Substitutions in a minibinder against a DUF3841 protein

The target was a DUF3841 domain-containing protein from Clostridiaceae.

Target sequence: MENTTLFTRQHENALIILEKEGVFRIKPEWIYRKYDDVSTHFIKKYDWLSYQSHKRVPRPSGVTYPIWCSVDEGYMLREIPGEVVIKLSIPTDQIIYFDSAKWDLILNHMYVPKNQEDEKAFYAELKARGIQNPFTLLDDSESRFHPDLVQRIRNSWERVFEIDEWTMFRVQANIWEFSLNQVLDVSK

Starting binder: EEIDFRNVNMPIIIKQLKKNGISEKDAFKFLSYYLRKHGGSFAELIRNEEDFQKFLEEAREFIKKQ

Folding the sequences together gives this model.
């Protein structure tokens, strides 16, 4: 069995949960509170990511959202009061990897292109149809007139799981849970 | 509040744009332009305060041209 080292920054209360329950999982209300003062569209995207991730690694019963981890310790070196960094040893087949730049595109309702040629073709089509701002394709005022483009955008989002470059800035690793015996180290 | 530049993501960026007087709608429009123009993730593009100030300048220029 192959294991991979991952790092996750969590509220220090995660340690209390681990000690009491033996396992750590994201509680949905933590996700809802995180996005309370920004955009409601983000929750829909997190739901979508969870659903697509489940197809790759079945999520445990009662789990809604994954735990976000980094593949590199250097991404988490700055101390944040009230939070801890947890170093984990996780079976490699339990990890869902995706491209963070593509995820940023999805959060902004954007097309995720296959390559530069595909990107140029997609935006040339938008220009040919007189669409100046692609975000309006997800607005009721424009989306009903371009159902093929709306579907093409949504279909492109599965490319998020195809990582173009394996760097600490592009690779995101998600897991559904971890147990106390998988914790290698805790630092602040 | 200060930005942790080693943990820059879309929700943080939207929050910062709103704090700088840019509506949520305008923020999404600007980010559509910005992500296409520069490519890459926010973690790659905005790595320090200087990068963030240039990002805000670009946002303000975009809004002026609306």
């Amino acid at each position: 069995m192959e294991n991979t080292t991952l790092f996750t920054r969590q509220h220090e209360n995660a340690l209390i949960i681990l000690e009491k329950e033996g396992v750590f999982r994201i509680k949905p209300e933590w996700i809802y509170r995180k996005y309370d003062d920004v955009s409601t569209h983000f929750i829909k995207k997190y739901d979508w990511l969870s659903y697509q991730s489940h197809k790759r690694v079945p999520r445990p019963s009662g789990v809604t959202y994954p735990i976000w981890c980094s593949v590199d310790e250097g991404y988490m070196l700055r101390e944040i009061p009230g939070e801890v960094v947890i170093k984990l040893s996780i079976p490699t087949d339990q990890i869902i990897y995706f491209d963070s730049a593509k995820w940023d595109l999805i959060l902004n309702h954007m097309y995720v292109p296959k390559n530069q040629e595909d990107e140029k073709a997609f935006y040339a089509e938008l220009k040919a149809r007189g669409i100046q701002n692609p975000f309006t394709l997800l607005d009721d005022s424009e989306s009903r007139f371009h159902p093929d483009l709306v579907q093409r955008i949504r279909n492109s989002w599965e490319r998020v799981f195809e990582i173009d470059e394996w760097t600490m800035f592009r690779v995101q690793a998600n897991i559904w849970e971890f147990s106390l015996n998988q914790v290698l180290d805790v630092s602040k | 509040e200060e930005i942790d530049f080693r943990n820059v993501n879309m929700p943080i960026i939207i929050k910062q744009l709103k704090k700088n007087g840019i509506s949520e709608k305008d923020a999404f429009k600007f980010l559509s332009y910005y992500l296409r123009k520069h490519g890459g993730s926010f973690a790659e593009l905005i790595r320090n305060e200087e990068d963030f100030q240039k990002f805000l300048e670009e946002a303000r220029e975009f809004i002026k041209k609306q």

All structures, and all gains, losses and ties, were computed rather than measured.

The first step combined L35I and G40A. Binder Leu35, in helix 2, rested against target Leu105 and Met110, while the binder's loop residue Gly40 grazed target Ala101. With these substitutions, predicted affinity fell sharply. Ile35 kept only Met110, Ala40 settled against Ala101, and the loop lost hydrogen bonds to target Asp104 and Phe169. Isoleucine's branching may have fitted poorly, or the loop may have needed glycine's flexibility.

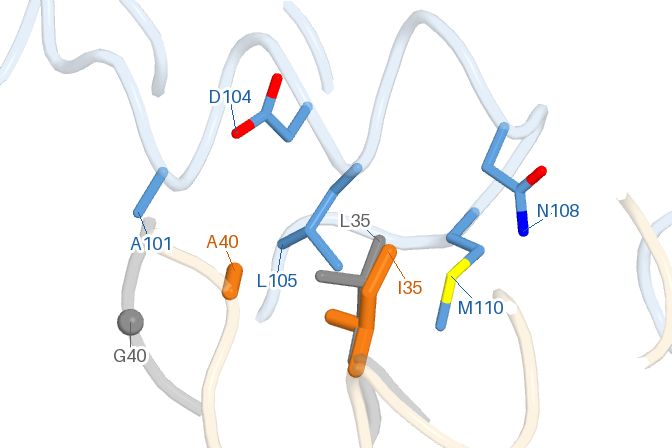
L35I and G40A near target Ala101, Leu105 and Met110, with old side chains gray, new ones orange and target residues blue. In every panel, a dashed line is a polar contact in that particular model; some don't hold up in repeat predictions, and the text doesn't count them.

The starting binder remained the template, the best design so far, for G40Y and F42K. Gly40 lay near target Ala101, and binder Phe42 met target Asp104 through packing and a backbone hydrogen bond. In this variant, the modelled interaction was greatly weakened. Tyr40 reached target Leu105 and Glu119, and Lys42 formed a salt bridge with Asp104, but binder Ser41 lost its hold. Replacing glycine may again have distorted the loop.

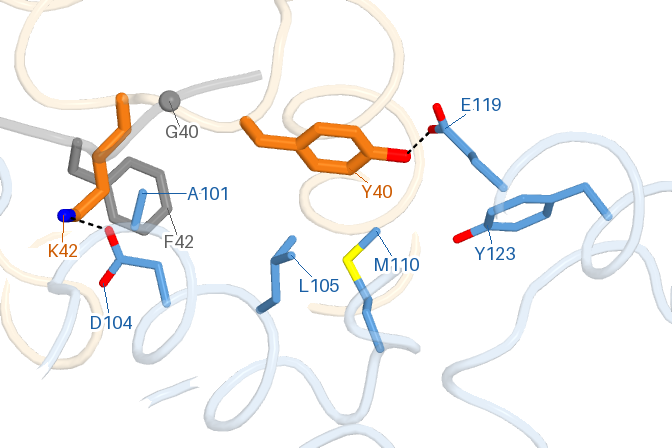
G40Y and F42K near target Asp104, Leu105 and Glu119.

Next came E24W, L31H and E44N. Glu24 hydrogen-bonded to target Ser39, Leu31 brushed target Asn108 and Met110, and Glu44 lay against target Phe169 and Arg170. The predicted interaction suffered badly. The variant could not be placed reliably, so no contacts could explain the loss.

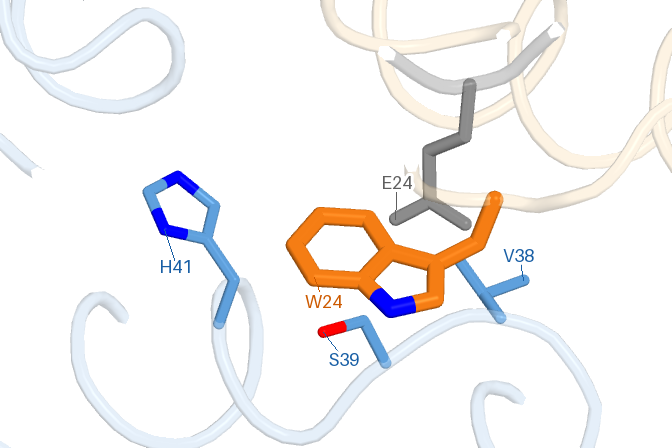
E24W with target Val38, Ser39 and His41.

The fourth step introduced M10A, S32E and F42L. Met10, in helix 1, touched target Phe42, Leu107 and Asn108; Ser32 skimmed the surface around target Met110; and binder Phe42 sat on target Asp104. Through these changes, predicted affinity rose, and the variant became the template. Ala10 made a backbone hydrogen bond to Asp104, and Leu42 preserved the old contacts. Glu32 packed against target Met110, Tyr123 and Pro134, hydrogen-bonding to the tyrosine. Its longer reach plausibly helped, though no substitution was tested alone.

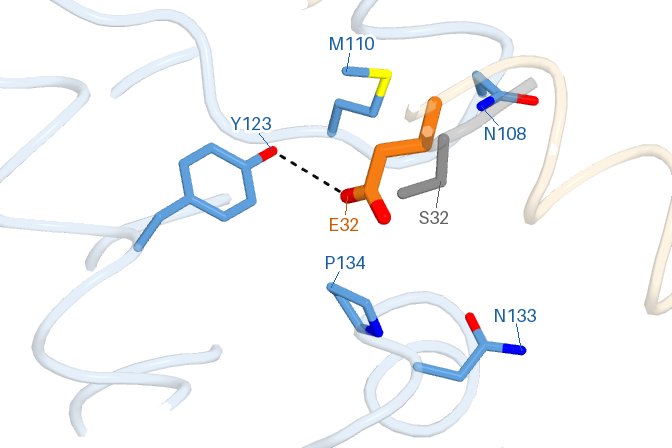
S32E with target Met110, Tyr123 and Pro134.

E24A, L31A and L35F all lay in helix 2. Glu24 bonded to target Ser39, Leu31 touched target Asn108, and Leu35 covered target Asp104, Leu105 and Met110. In the triple variant, the computed interaction was much weaker. Both alanines scarcely reached the target, while Phe35 added Asn108 to the leucine's contacts. Lost contacts at the shortened residues, or crowding by the ring, may have been responsible.

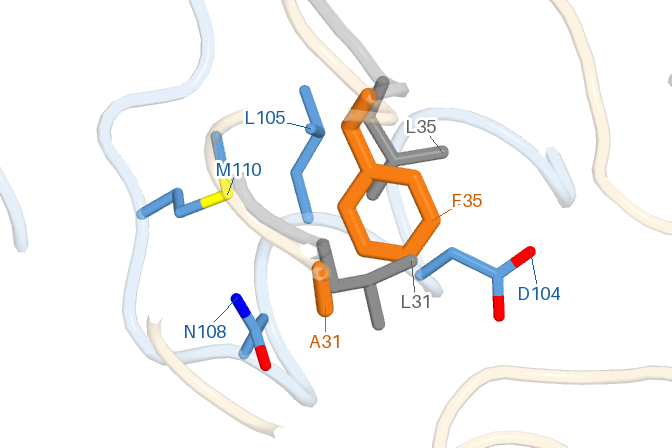
L35F and L31A with target Asp104, Leu105, Asn108 and Met110.

The following step made K29R, E32Q and E44F. Lys29 touched target Asn133, Glu32 bonded to target Tyr123, and Glu44 leaned on target Phe169. The modelled interaction suffered heavily. Arg29 shifted to target Phe135 and Phe44 stayed on Phe169, while Gln32 left target Tyr123 and Pro134 for the backbone of Asn108. The carboxylate may have been the better partner for the tyrosine hydroxyl.

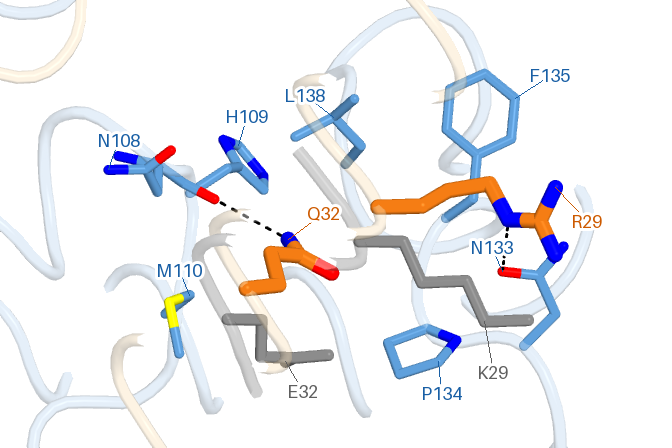
E32Q and K29R with target Asn108, Met110 and Phe135.

R6E was paired with K25F. Arg6, in the binder's opening loop, contacted target Tyr75, Arg78 and Ile80, with its positive charge near those of target Arg9 and Arg78. Lys25 hardly reached target Asn133. So modified, the binder held roughly steady in predicted affinity, and the template stayed. Glu6 formed a salt bridge with Arg9, and Phe25 remained peripheral. An exposed salt bridge may barely have repaid the cost of displacing water.

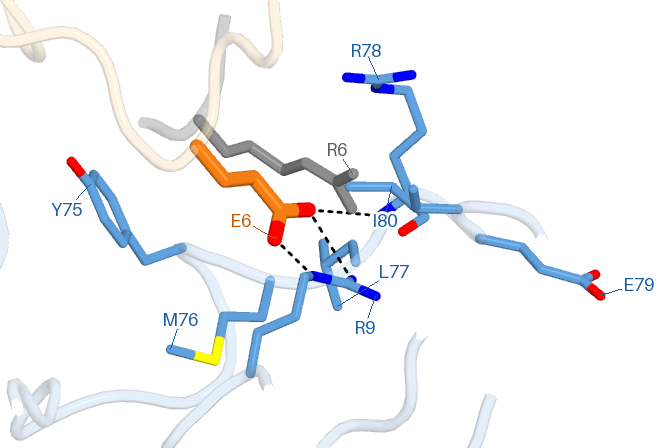
R6E with target Arg9, Tyr75 and Arg78.

Then came E32K, L35K and S41F. Glu32 and Leu35 both lay against target Met110, while Ser41 touched target Ser100 and Ala101 and bonded to the backbone of target Phe169. In this variant, the predicted interaction was severely weakened. Lys32 lost target Tyr123 and Pro134, Lys35 left target Leu105 and formed a salt bridge with Asp104, and Phe41 spread toward target Arg170. The new polar contacts probably could not compensate for putting lysines on a largely hydrophobic patch.

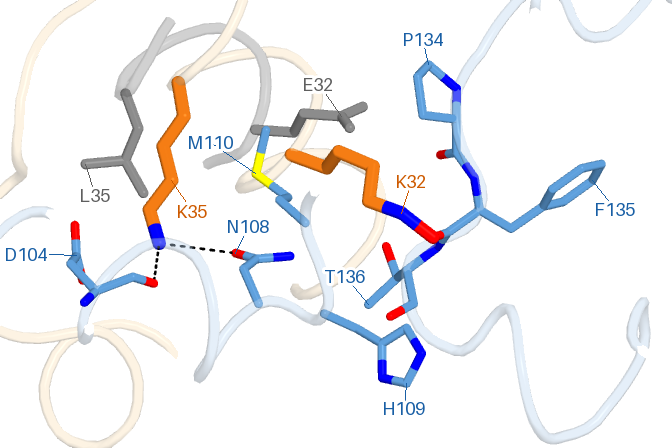
E32K and L35K with target Asp104, Asn108 and Met110.

The ninth step joined P11A and I24's introduction by E24I. Pro11 nestled against target Tyr35, Phe42 and Leu107, and Glu24 bonded to target Ser39. The computed interaction benefited, making this variant the template. Ala11 kept the proline's partners, Ile24 packed against target His41, and binder Asn9 gained a hydrogen bond to Tyr35. Alanine may have relaxed the start of helix 1, and isoleucine may have offered the histidine ring a better surface.

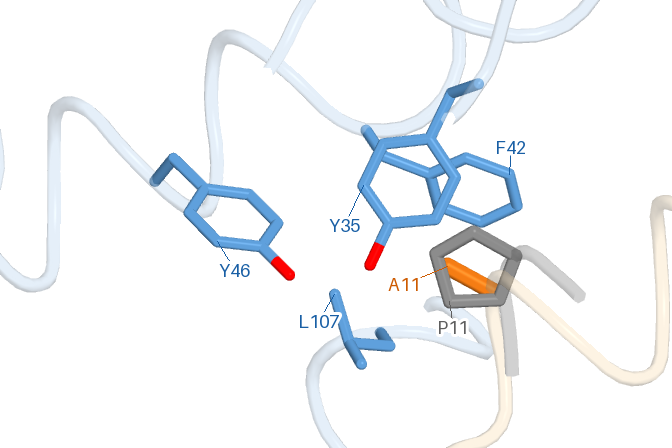
P11A with target Tyr35, Phe42 and Leu107.

R6G and S41A shortened loop residues. Arg6 lay against target Arg9, Arg78 and Ile80, and Ser41 bonded to the backbone of target Phe169. After these substitutions, expected affinity held about level, and neither was kept. Gly6 made almost no contact, while Ala41 stayed on target Ser100 and Ala101 without the hydrogen bond. Both the arginine and the hydroxyl seemed dispensable, although opposing effects could have cancelled.

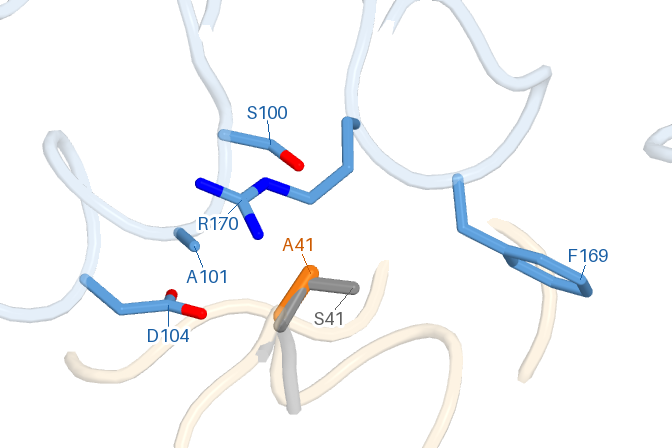
S41A with target Ser100, Ala101 and Phe169.

D4S, K25F and L31R followed. Asp4 sat near the like charge of target Glu83, Lys25 grazed target Asn133, and Leu31 rested on target Asn108. In the resulting variant, the modelled interaction was far weaker. The binder adopted a different pose, with Ser4 free, Phe25 near target Pro113, and Arg31 salt-bridged to target Asp104 but close to Arg170. Since K25F had been tolerated earlier, the new charge at position 31 was the likeliest cause.

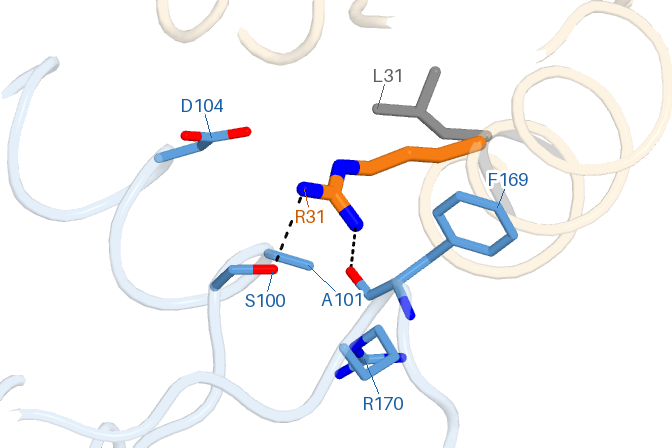
L31R with target Ser100, Asp104 and Arg170, the old binder laid onto the new pose.

The next substitutions were I14S and L42H. Ile14 packed against target Phe42, and binder Leu42 against target Asp104. The predicted interaction suffered greatly. Both new residues kept those partners, but binder Asn9 and Lys15 lost contacts with target Tyr35, and Lys18 lost its salt bridge to target Asp37. A small polar serine may have covered the aromatic ring poorly and loosened helix 1.

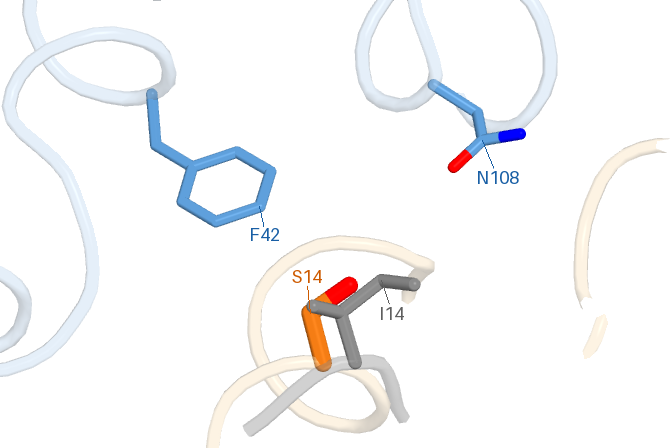
I14S with target Phe42 and Asn108.

K15W and R36V each removed a positive charge. Lys15 bonded to the backbone of target Lys34 and lay along Tyr35 and Val38; Arg36 touched target Met110 and Tyr123 and paired with Glu119. With this modification, computed affinity dropped steeply. No dependable pose emerged, leaving the cause uncertain, though long basic side chains may have suited these sites by combining packing with polar bonds.

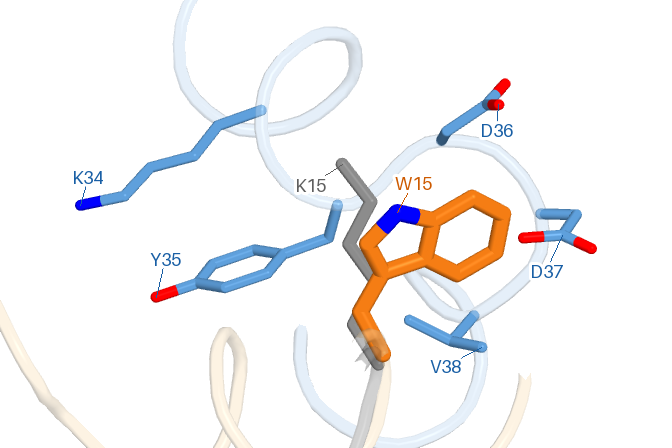
K15W with target Lys34, Tyr35 and Val38, the variant laid onto the earlier design's pose.

Another step made I24L and L42V, where Ile24 touched target His41 and Leu42 met target Asp104. In this variant, the predicted interaction was essentially preserved, and the template was unchanged. Leu24 added target Val38, and Val42 retained the packing and backbone hydrogen bond. Both positions apparently accepted aliphatic side chains of differing shapes.

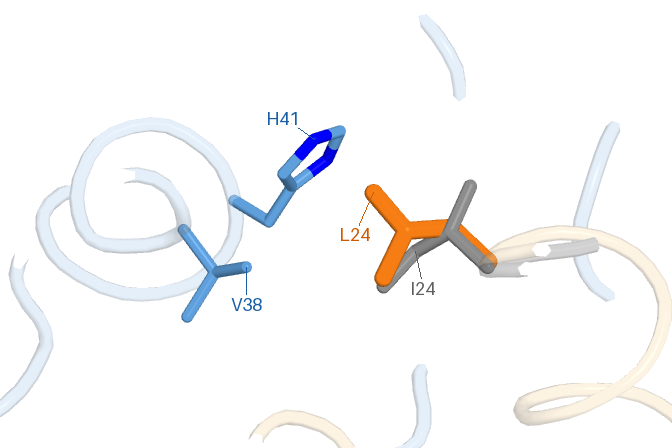
I24L with target Val38 and His41.

N9Q came with S41D. Asn9 bonded to target Tyr35 and touched Leu107, while Ser41 sat against target Ser100 and Ala101. The modelled interaction suffered severely. Gln9 bonded instead to target Tyr46 and Trp103, helix 1 lost packing on Tyr35, and Asp41 made only glancing contacts. The longer amide may have shifted the helix, and target Asp104 may have repelled the aspartate.

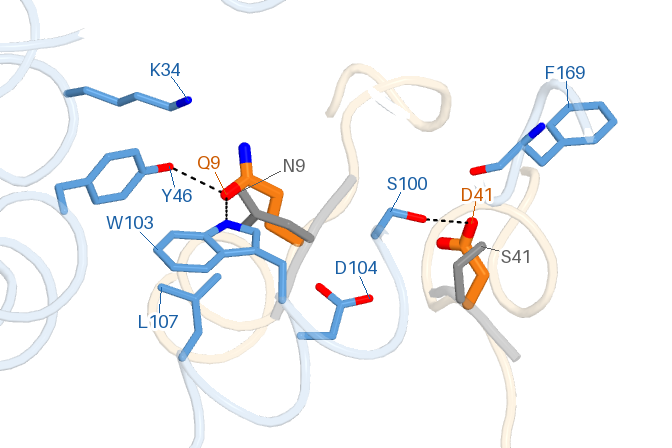
N9Q and S41D with target Tyr46, Trp103 and Asp104.

R6G and S41A then returned alongside N7K. Arg6 lay against target Arg9, Arg78 and Ile80, Asn7 brushed target Lys34 and Tyr75, and Ser41 bonded to target Phe169. Through these changes, expected affinity stayed about the same, and the template was retained. Gly6 and Ala41 behaved as before, while Lys7 packed against Arg9 and bonded to its backbone. This stretch of the opening loop again seemed to matter little.

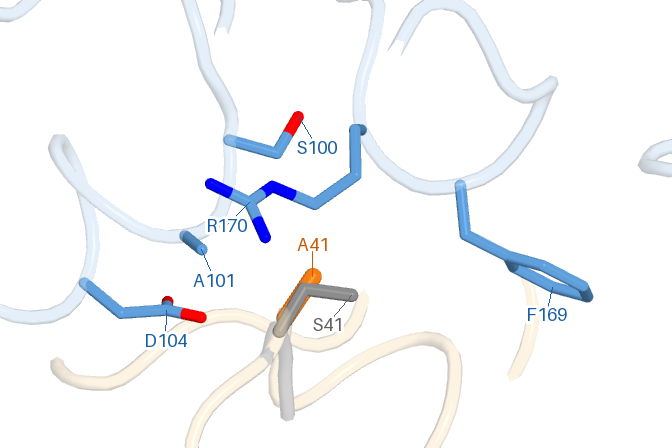
S41A with target Ser100, Ala101 and Asp104.

The best design was the template from the ninth step, carrying M10A, P11A, E24I, S32E and F42L. It was predicted to bind far better than the starting binder, with a confidently modelled interface.

Final binder: EEIDFRNVNAAIIIKQLKKNGISIKDAFKFLEYYLRKHGGSLAELIRNEEDFQKFLEEAREFIKKQ

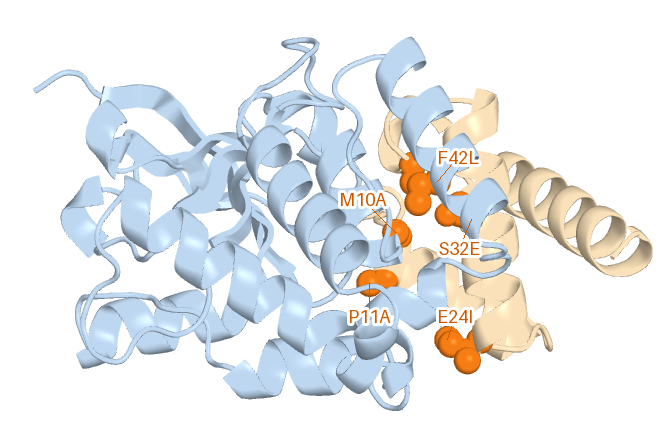
The final complex, with the target pale blue, the binder pale orange and side chains that differ from the start as orange spheres.

The predictions favored a binder whose helix 1 covered target Tyr35, Phe42 and Leu107 with small Ala10 and Ala11 and hydrophobic Ile14, flanked by polar bonds from binder Asn9, Lys15 and Lys18. On helix 2, they favored an aliphatic residue at 24, leucines at 31 and 35, and Glu32 and Arg36 around target Met110 and Tyr123. Binder Phe28 made broad contacts but was never varied. The following loop did best with glycine at 40, a small uncharged residue at 41 and an aliphatic one at 42, whereas positions 6, 7 and 25 were tolerant.

Because substitutions always came in groups, the cautions remained inferences. The predictions argued against positive charges at binder positions 31, 32 and 35, bulk or negative charge at 41, a small polar residue at 14, and replacing Gly40 or the basic pair Lys15 and Arg36. They favored keeping close packing over adding salt bridges to target Asp104.